Client: The target is a putative toxin-antitoxin system toxin component, PIN family, from an Acidobacteriota bacterium.

Target sequence: MRRVTFDTNVFISALNFGGNPKRLLDMAVAREVEVAISDPIIAEIERVLRVKFKWQADEVADTLKLISSFTQRVEPKQTLDVVKSDPDDNRIVECAVESGSEAIVTHDKDLLRMKEYQGIRVVKVLDFLREGPERGR

Starting minibinder sequence: DESEKEEALRTLIEQLEPILDQSGSGNIDVEEVIPIYQKIQEVADEDSEFVEDLTSDVMSFLLR

Backbone model:
């Protein structure tokens, strides 16, 4: 099974807008892909849903519980500074490194500009979905 | 028809732009963005590169 890390914005777009991010989240729920997550990512999901999207506290708590049920939590041991333009994006890269993720899936153009880091590819949601079974040996 | 899809998408984007222009003040009304974005997704093909790029722009505005 393939292991990946989702940027916070993939969770947010899936939960609020649907579309291809939702299809990808559904694959994770179905265990067709294994998703690594870390406490900084969980904290940012909570904050964004509550603050930006005005979700009620119980909705946020239920959603975080659901996310925890199908993701693999890791505790990154390294502090990285590979994304200079947005230090918070480094939290995503740290999670991917610690988990041994093959890819980071993101909407963030600064992360996408990297294309890869230490063999970890940085891809858009649509590009990841197009890889399909042929890449998932 | 692809030209009809392009025109519909352009119209929807024109509705979305003024809402997103408020992002610098932190006054984006997410309730206005969601239905317009969902209509864009209904019009566009599942494999639309345009929708993919629009998602990046919308997330950048909402999450900054």
């Amino acid at each position: 099974m393939r292991r990946v890390t989702f940027d916070t914005n993939v969770f947010i777009s899936a939960l609020n807008f649907g579309g291809n991010p939702k299809r990808l989240l559904d694959m994770a729920v179905a265990r067709e892909v294994e998703v690594a997550i870390s406490d900084p990512i969980i904290a940012e999901i909570e904050r964004v849903l509550r603050v930006k999207f005005k979700w009620q506290a119980d909705e946020v708590a239920d959603t975080l519980k659901l996310i925890s049920s199908f993701t693999q939590r890791v505790e990154p041991k390294q502090t990285l500074d590979v994304v200079k333009s947005d230090p918070d994006d480094n939290r995503i890269v740290e999670c991917a490194v610690e988990s041994g993720s093959e890819a980071i899936v993101t909407h963030d153009k600064d992360l996408l500009r990297m294309k890869e880091y230490q063999g970890i590819r940085v891809v858009k949601v649509l590009d990841f979905l197009r890889e399909g079974p042929e890449r998932g040996r | 028809d692809e030209s009809e899809k392009e025109e519909a998408l352009r119209t929807l984007i024109e509705q979305l732009e003024p809402i997103l222009d408020q992002s610098g003040s932190g006054n984006i009304d997410v309730e206005e963005v969601i239905p317009i974005y969902q209509k864009i997704q209904e019009v566009a093909d599942e494999d639309s590169e345009f929708v993919e790029d629009l998602t990046s722009d919308v997330m950048s505005f909402l999450l900054r």

Consultant: Every structure and binding outcome here is computed by a model rather than measured.

Client: Gain, loss or no change from Y37->R + E49->G in the binder?

Consultant: A large predicted loss. In the starting design, Y37 rests against target F17, and E49 forms a salt bridge with target R130, though near the like-charged D127. The new design has no reliable pose. Losing the aromatic ring, losing the bridge or loosening helix 3 with glycine could each contribute.

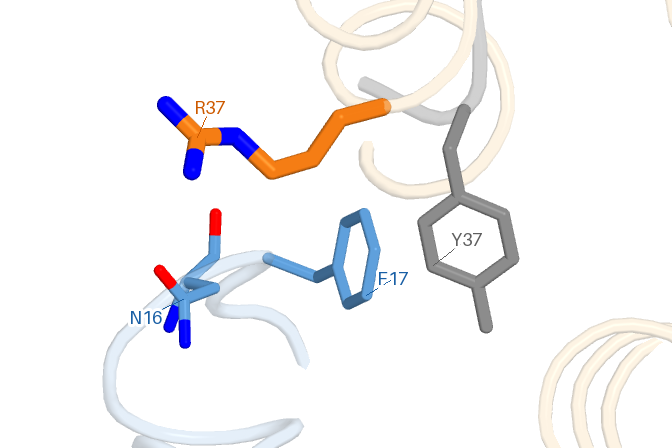
Y37->R laid onto the starting pose near target N16 and F17, with the old side chain gray, the new one orange and target residues blue. The close-ups each come from a single predicted structure, whose polar contacts are dashed; the discussion ignores those that don't recur across predictions.

Client: What is the impact of D47->F on binding strength?

Consultant: Predicted binding strength falls sharply. Binder D47 lies in a loop and hydrogen-bonds through its backbone to target R130. Phenylalanine could in principle keep that bond, yet no dependable pose emerges, so aspartate may help shape the loop.

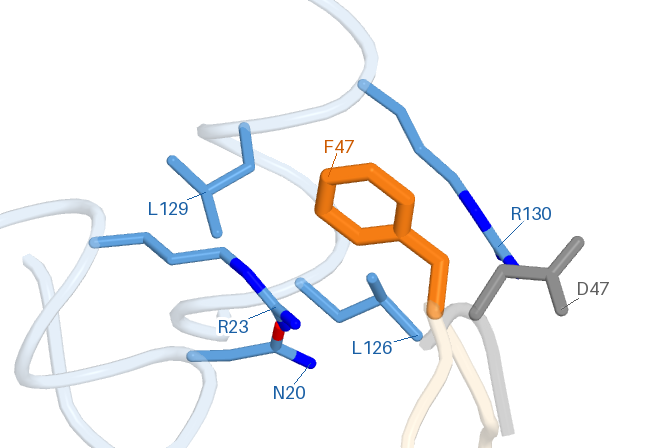
D47->F beside target N20, R23, L126, L129 and R130.

Client: Is binding lost with Q41->N?

Consultant: No, it is predicted to improve. On helix 2, Q41 leans on target F17. The shorter asparagine hydrogen-bonds to that residue's backbone and lies against target G19, suggesting that its amide sits at a better distance from this turn. Binder Q38 also gains contact with target F17, and binder E46 with target R23. This design becomes the parent, on which further replacements are made.

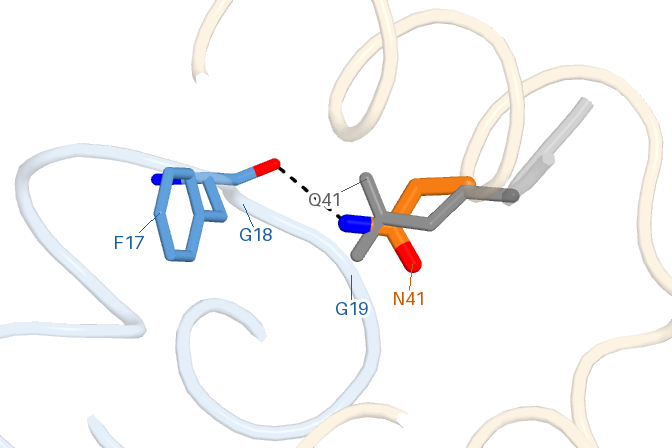
Q41->N beside target F17, G18 and G19.

Client: Is this a worse binder than the parent after D1->S + I28->V?

Consultant: No, it is modelled to bind better. Both are loop positions with no lasting contact with the target before or after, so the contacts don't explain the gain. Both replacements join N41 in the parent.

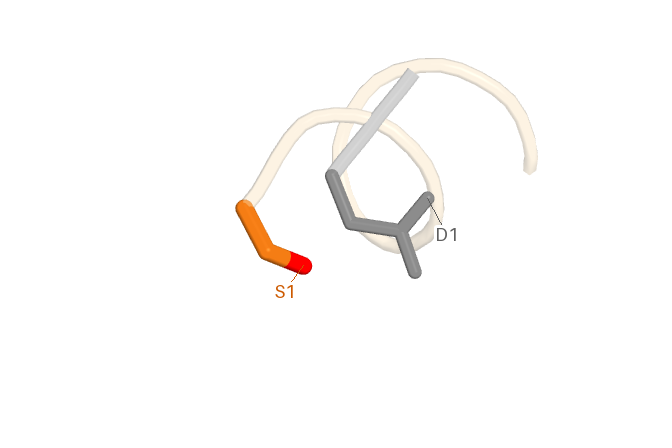
D1->S, with no target residue near enough to draw.

Client: Would V33->L + E52->D likely compromise the hold on the target?

Consultant: Yes, the predicted hold weakens. Binder position 33 touches target F17 either way. On helix 3, E52 hydrogen-bonds to the backbones of target V125 and L126. Aspartate keeps the L126 bond and forms a salt bridge with target K124, but loses V125, while binder M59 leaves target H107. Glutamate's reach may matter, though the two replacements can't be separated.

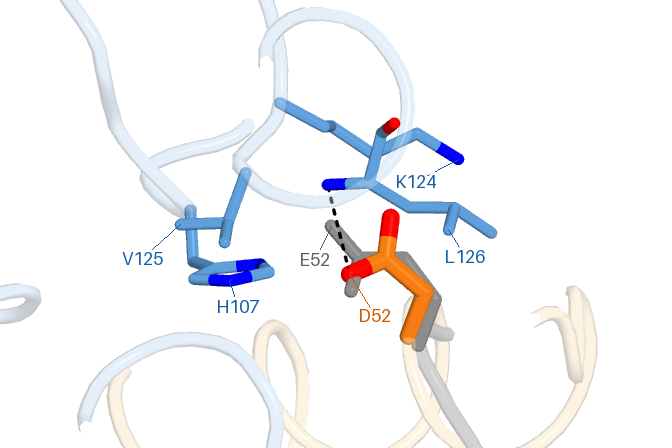
E52->D beside target H107, K124, V125 and L126.

Client: If we introduce L62->R, should we expect the binder to improve?

Consultant: No, expect a steep decline. Near the end of helix 3, L62 sits against target F17, and with arginine the binder can't be placed with any certainty. A long, charged side chain probably suits this nonpolar patch poorly.

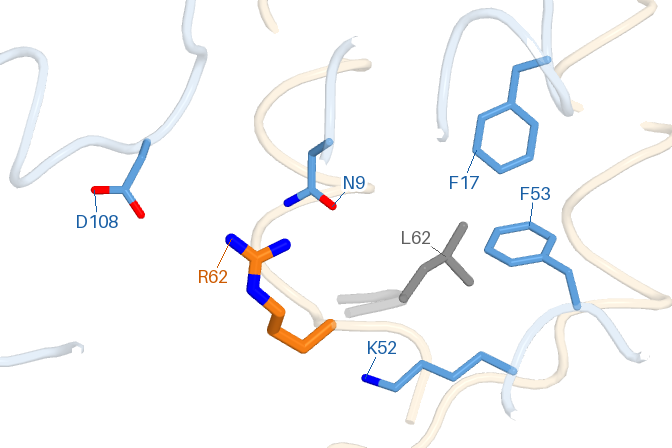
L62->R among target N9, F17, K52, F53 and D108.

Client: Gain, loss or no change from Y37->K + E49->I?

Consultant: A predicted loss. Binder K37 still meets target F17, but I49 only grazes target L126 and R130, giving up the salt bridge to R130. Target H107 gains binder E52 and loses M59, and binder L63 leaves target N9. The missing bridge is a plausible cause, as is a charge beside the phenyl ring.

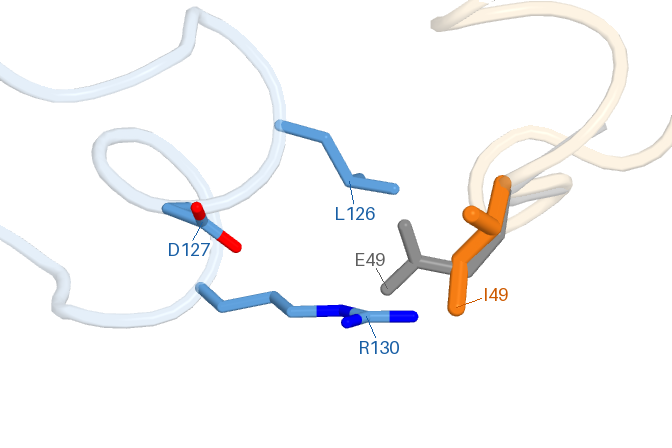
E49->I beside target L126, D127 and R130.

Client: How does Y37->A + L62->V affect binding strength?

Consultant: Computed binding strength increases. Alanine still touches target F17, so that contact needs no ring at binder position 37. Position 62 switches from target F17 to F53, binder N41 adds contact with target G18, and binder E49 no longer sits close to the like charge of target D127. Smaller side chains may let the helices settle more snugly, though neither replacement earns the credit alone. Both enter the parent.

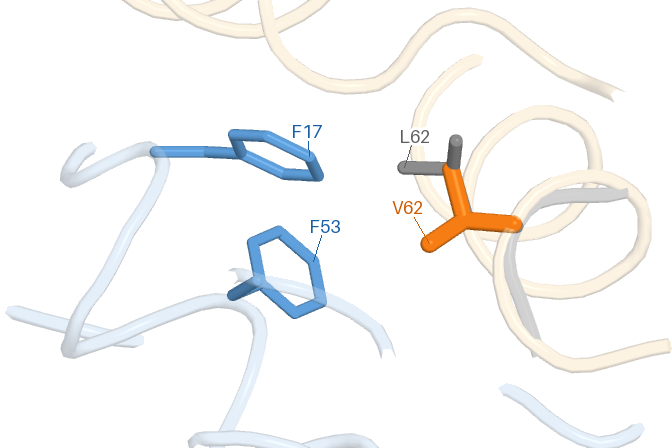
L62->V beside target F17 and F53.

Client: Is binding lost with T55->F + M59->I?

Consultant: Yes, predicted binding declines. In the parent, T55 touches target H107, and M59 spreads across target N9, I12, S13, F17 and H107. Binder F55 meets target F17 instead, while I59 keeps only N9 and I12, so neither position covers H107. Binder N41 also slips off target G18, and binder E52 packs less against target V125. The thinner packing may account for the decline.

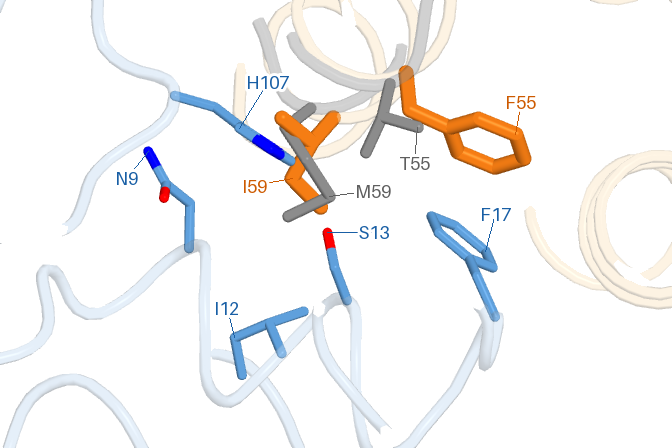
T55->F + M59->I among target N9, I12, S13, F17 and H107.

Client: Does S25->A + V51->Q make a worse binder than the parent?

Consultant: Yes, it is predicted to bind far worse. Neither position holds a stable contact with the target in either design. Binder N41 loses target G18 and binder E49 nears target D127 again, which hardly explains so large a drop. An effect on the binder's own fold is possible.

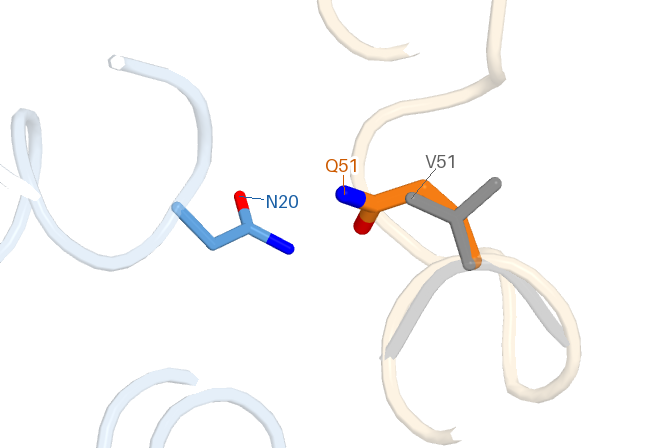
V51->Q near target N20.

Client: Would N41->E + E49->Q likely compromise the binder's hold?

Consultant: Yes, severely, in the prediction. Binder E41 lies along target F17, G18 and G19 but lacks asparagine's hydrogen bond, perhaps because a carboxylate has no hydrogen to donate to a backbone carbonyl. Neutral Q49 touches target L126 in place of the salt bridge with R130, and binder V33 leaves target F17. Either lost polar link could matter.

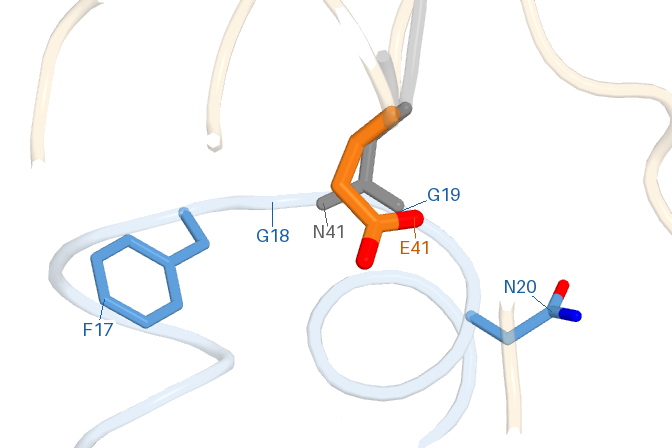
N41->E beside target F17, G18, G19 and N20.

Client: Should we expect an improvement from D47->I + L63->Y?

Consultant: No, expect a large decline. The parent's D47 backbone bonds to target R130, and its L63 nestles against target N9 and V48. This design finds no trustworthy pose. That echoes the earlier hydrophobic replacement at 47, although tyrosine may also be too bulky at 63.

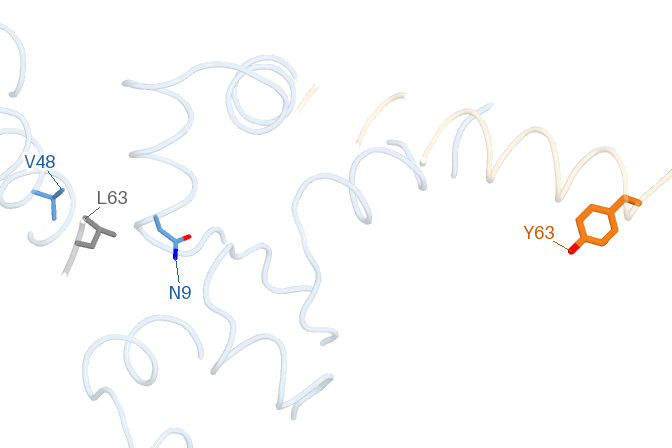
L63->Y laid onto the parent's pose near target N9 and V48.

Client: Gain, loss or no change from S56->V + V58->G?

Consultant: A heavy predicted loss. Binder S56 hydrogen-bonds to the backbone of target H107, and binder V58 helps surround target F17. Valine has no hydroxyl to offer, and glycine removes packing while making a helix more flexible. Either could be why no clear pose remains.

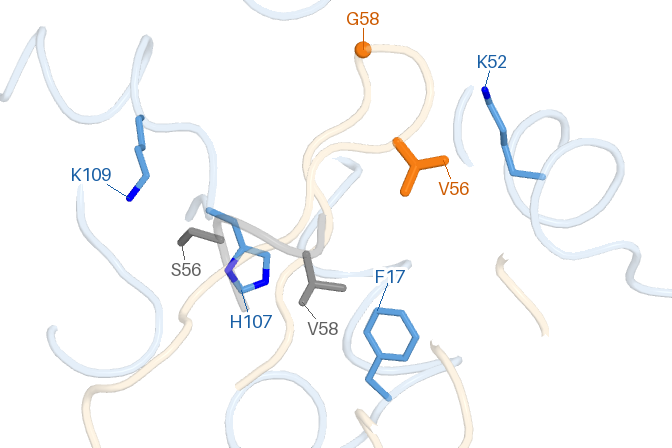
S56->V + V58->G laid onto the parent's pose near target F17, K52, H107 and K109.

Client: What does A37->I + N41->L do to binding strength?

Consultant: Modelled binding strength drops greatly. Binder I37 still contacts target F17, but L41 only skims target F17, G18 and G19, with no hydrogen bond. Elsewhere, binder Q38, E52 and M59 lose packing on target F17, V125 and H107, respectively. Binder D47 picks up target L126, and binder E49 pairs with target K124 while nearing D127. Added bulk and the missing amide may together shift the binder.

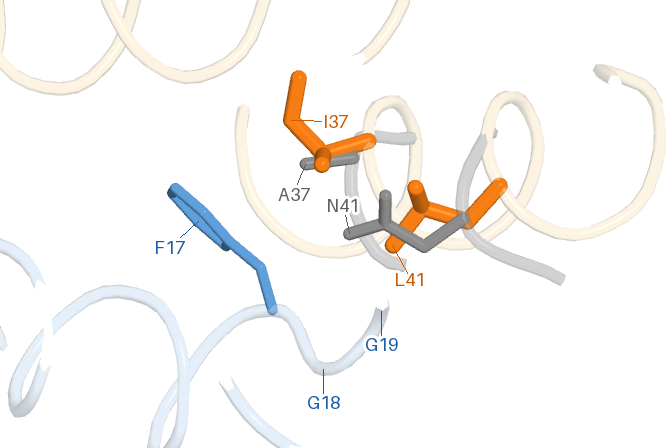
A37->I + N41->L beside target F17, G18 and G19.

Client: Is binding lost with D57->P?

Consultant: Yes, it is predicted to fall a long way. Binder D57 forms a salt bridge with target K109. Proline removes the charge and lacks the backbone hydrogen that helix 3 would use, which may explain the absence of a convincing pose.

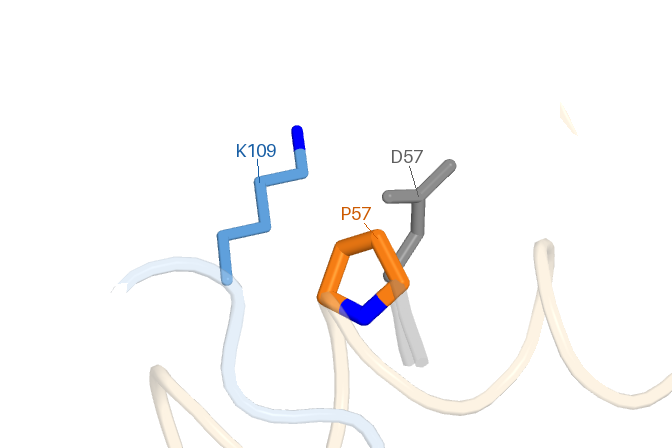
D57->P beside target K109.

Client: Is the binder worse than the parent with M59->I alone?

Consultant: Yes, it is expected to bind worse. Isoleucine keeps target N9, S13 and F17 but misses I12 and H107. Binder E52 loses its packing on target K124 and its bond to V125, and binder N41 leaves target G18. Binder L63 gains target K52, while binder E49 nears target D127. This replacement is harmful even without T55->F, probably because a short, branched side chain can't match methionine's flexible reach.

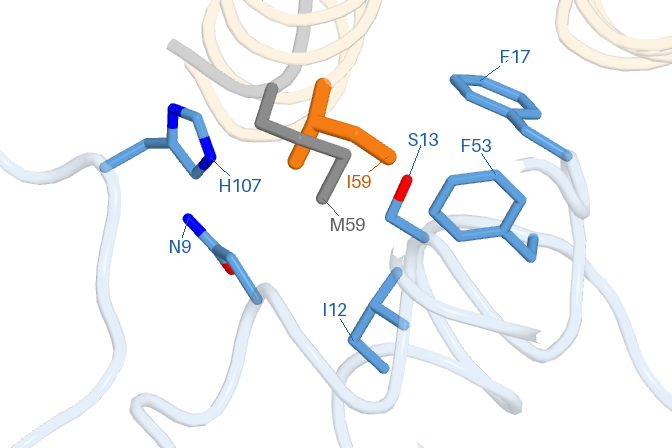
M59->I among target N9, I12, S13, F17, F53 and H107.

Client: Would L63->Q likely compromise the hold on the target?

Consultant: Yes, the computed hold is much weaker. Leucine fits against target N9 and V48, whereas glutamine scarcely brushes them. The two are similar in size, so leucine's nonpolar, branched shape seems to be what counts.

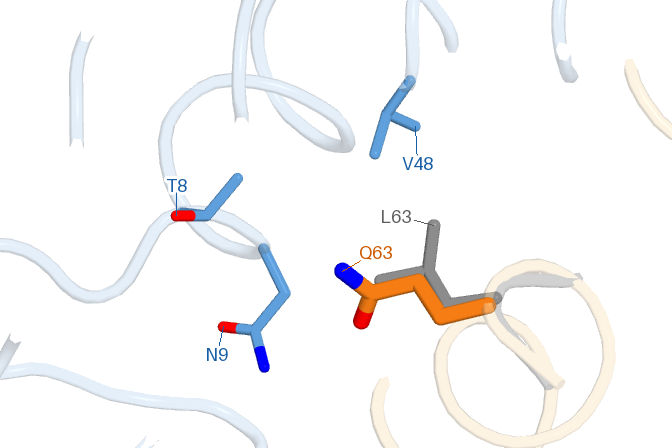
L63->Q beside target T8, N9 and V48.

Client: If we introduce N41->H + V58->A, should we expect improvement?

Consultant: No, expect a major decline. In the parent, N41 bonds to the backbone of target F17 and V58 presses against that same residue. With both replaced, the pose is uncertain. Histidine may fit the turn poorly, and alanine may leave a gap.

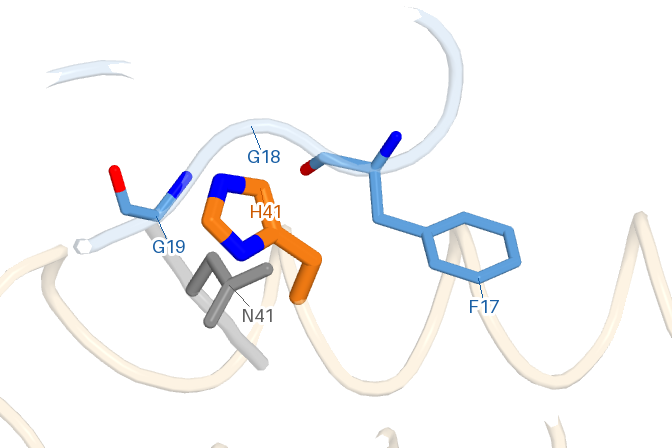
N41->H beside target F17, G18 and G19.

Client: Which design comes out best overall?

Consultant: The one carrying D1->S + I28->V + Y37->A + Q41->N + L62->V. It is predicted to bind far better than the start, with a confidently modelled interface.

Final sequence: SESEKEEALRTLIEQLEPILDQSGSGNVDVEEVIPIAQKINEVADEDSEFVEDLTSDVMSFVLR

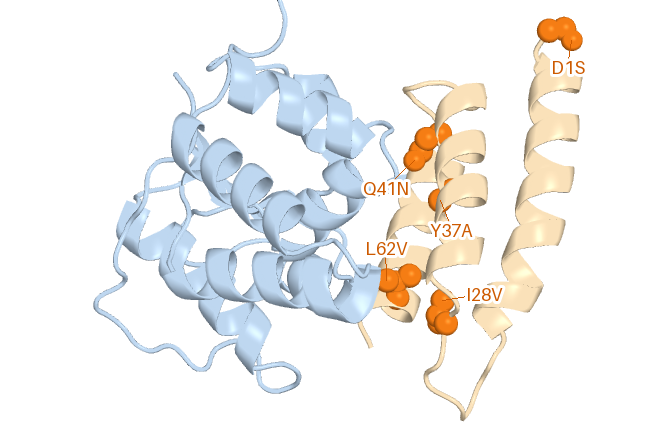
The final complex, with the target pale blue, the binder pale orange and side chains that differ from the start as orange spheres.

Client: What does this target want from a binder?

Consultant: The predictions favor a nonpolar cradle around target F17 and F53, built from binder V30, V33, I34, A37, V58 and V62, with the small residues at 37 and 62 favored as a pair. Single replacements support asparagine at 41 for the backbone of target F17, methionine at 59 to span target I12 and H107, and leucine at 63 against target N9 and V48. They also support keeping aspartate in the loop at 47.

Around that core, binder E52 and S56 hydrogen-bond to the target's backbone, while binder E46, E49, D53 and D57 pair with target R23, R130, K124 and K109, respectively. The individual worth of these links is less certain, since they are either untested or changed only alongside another replacement or to proline.

The predictions argue against arginine at 62, glutamine at 63, isoleucine at 59 and hydrophobic residues at 47. They also disfavor the designs that give up asparagine at 41 or put glycine or proline into helix 3.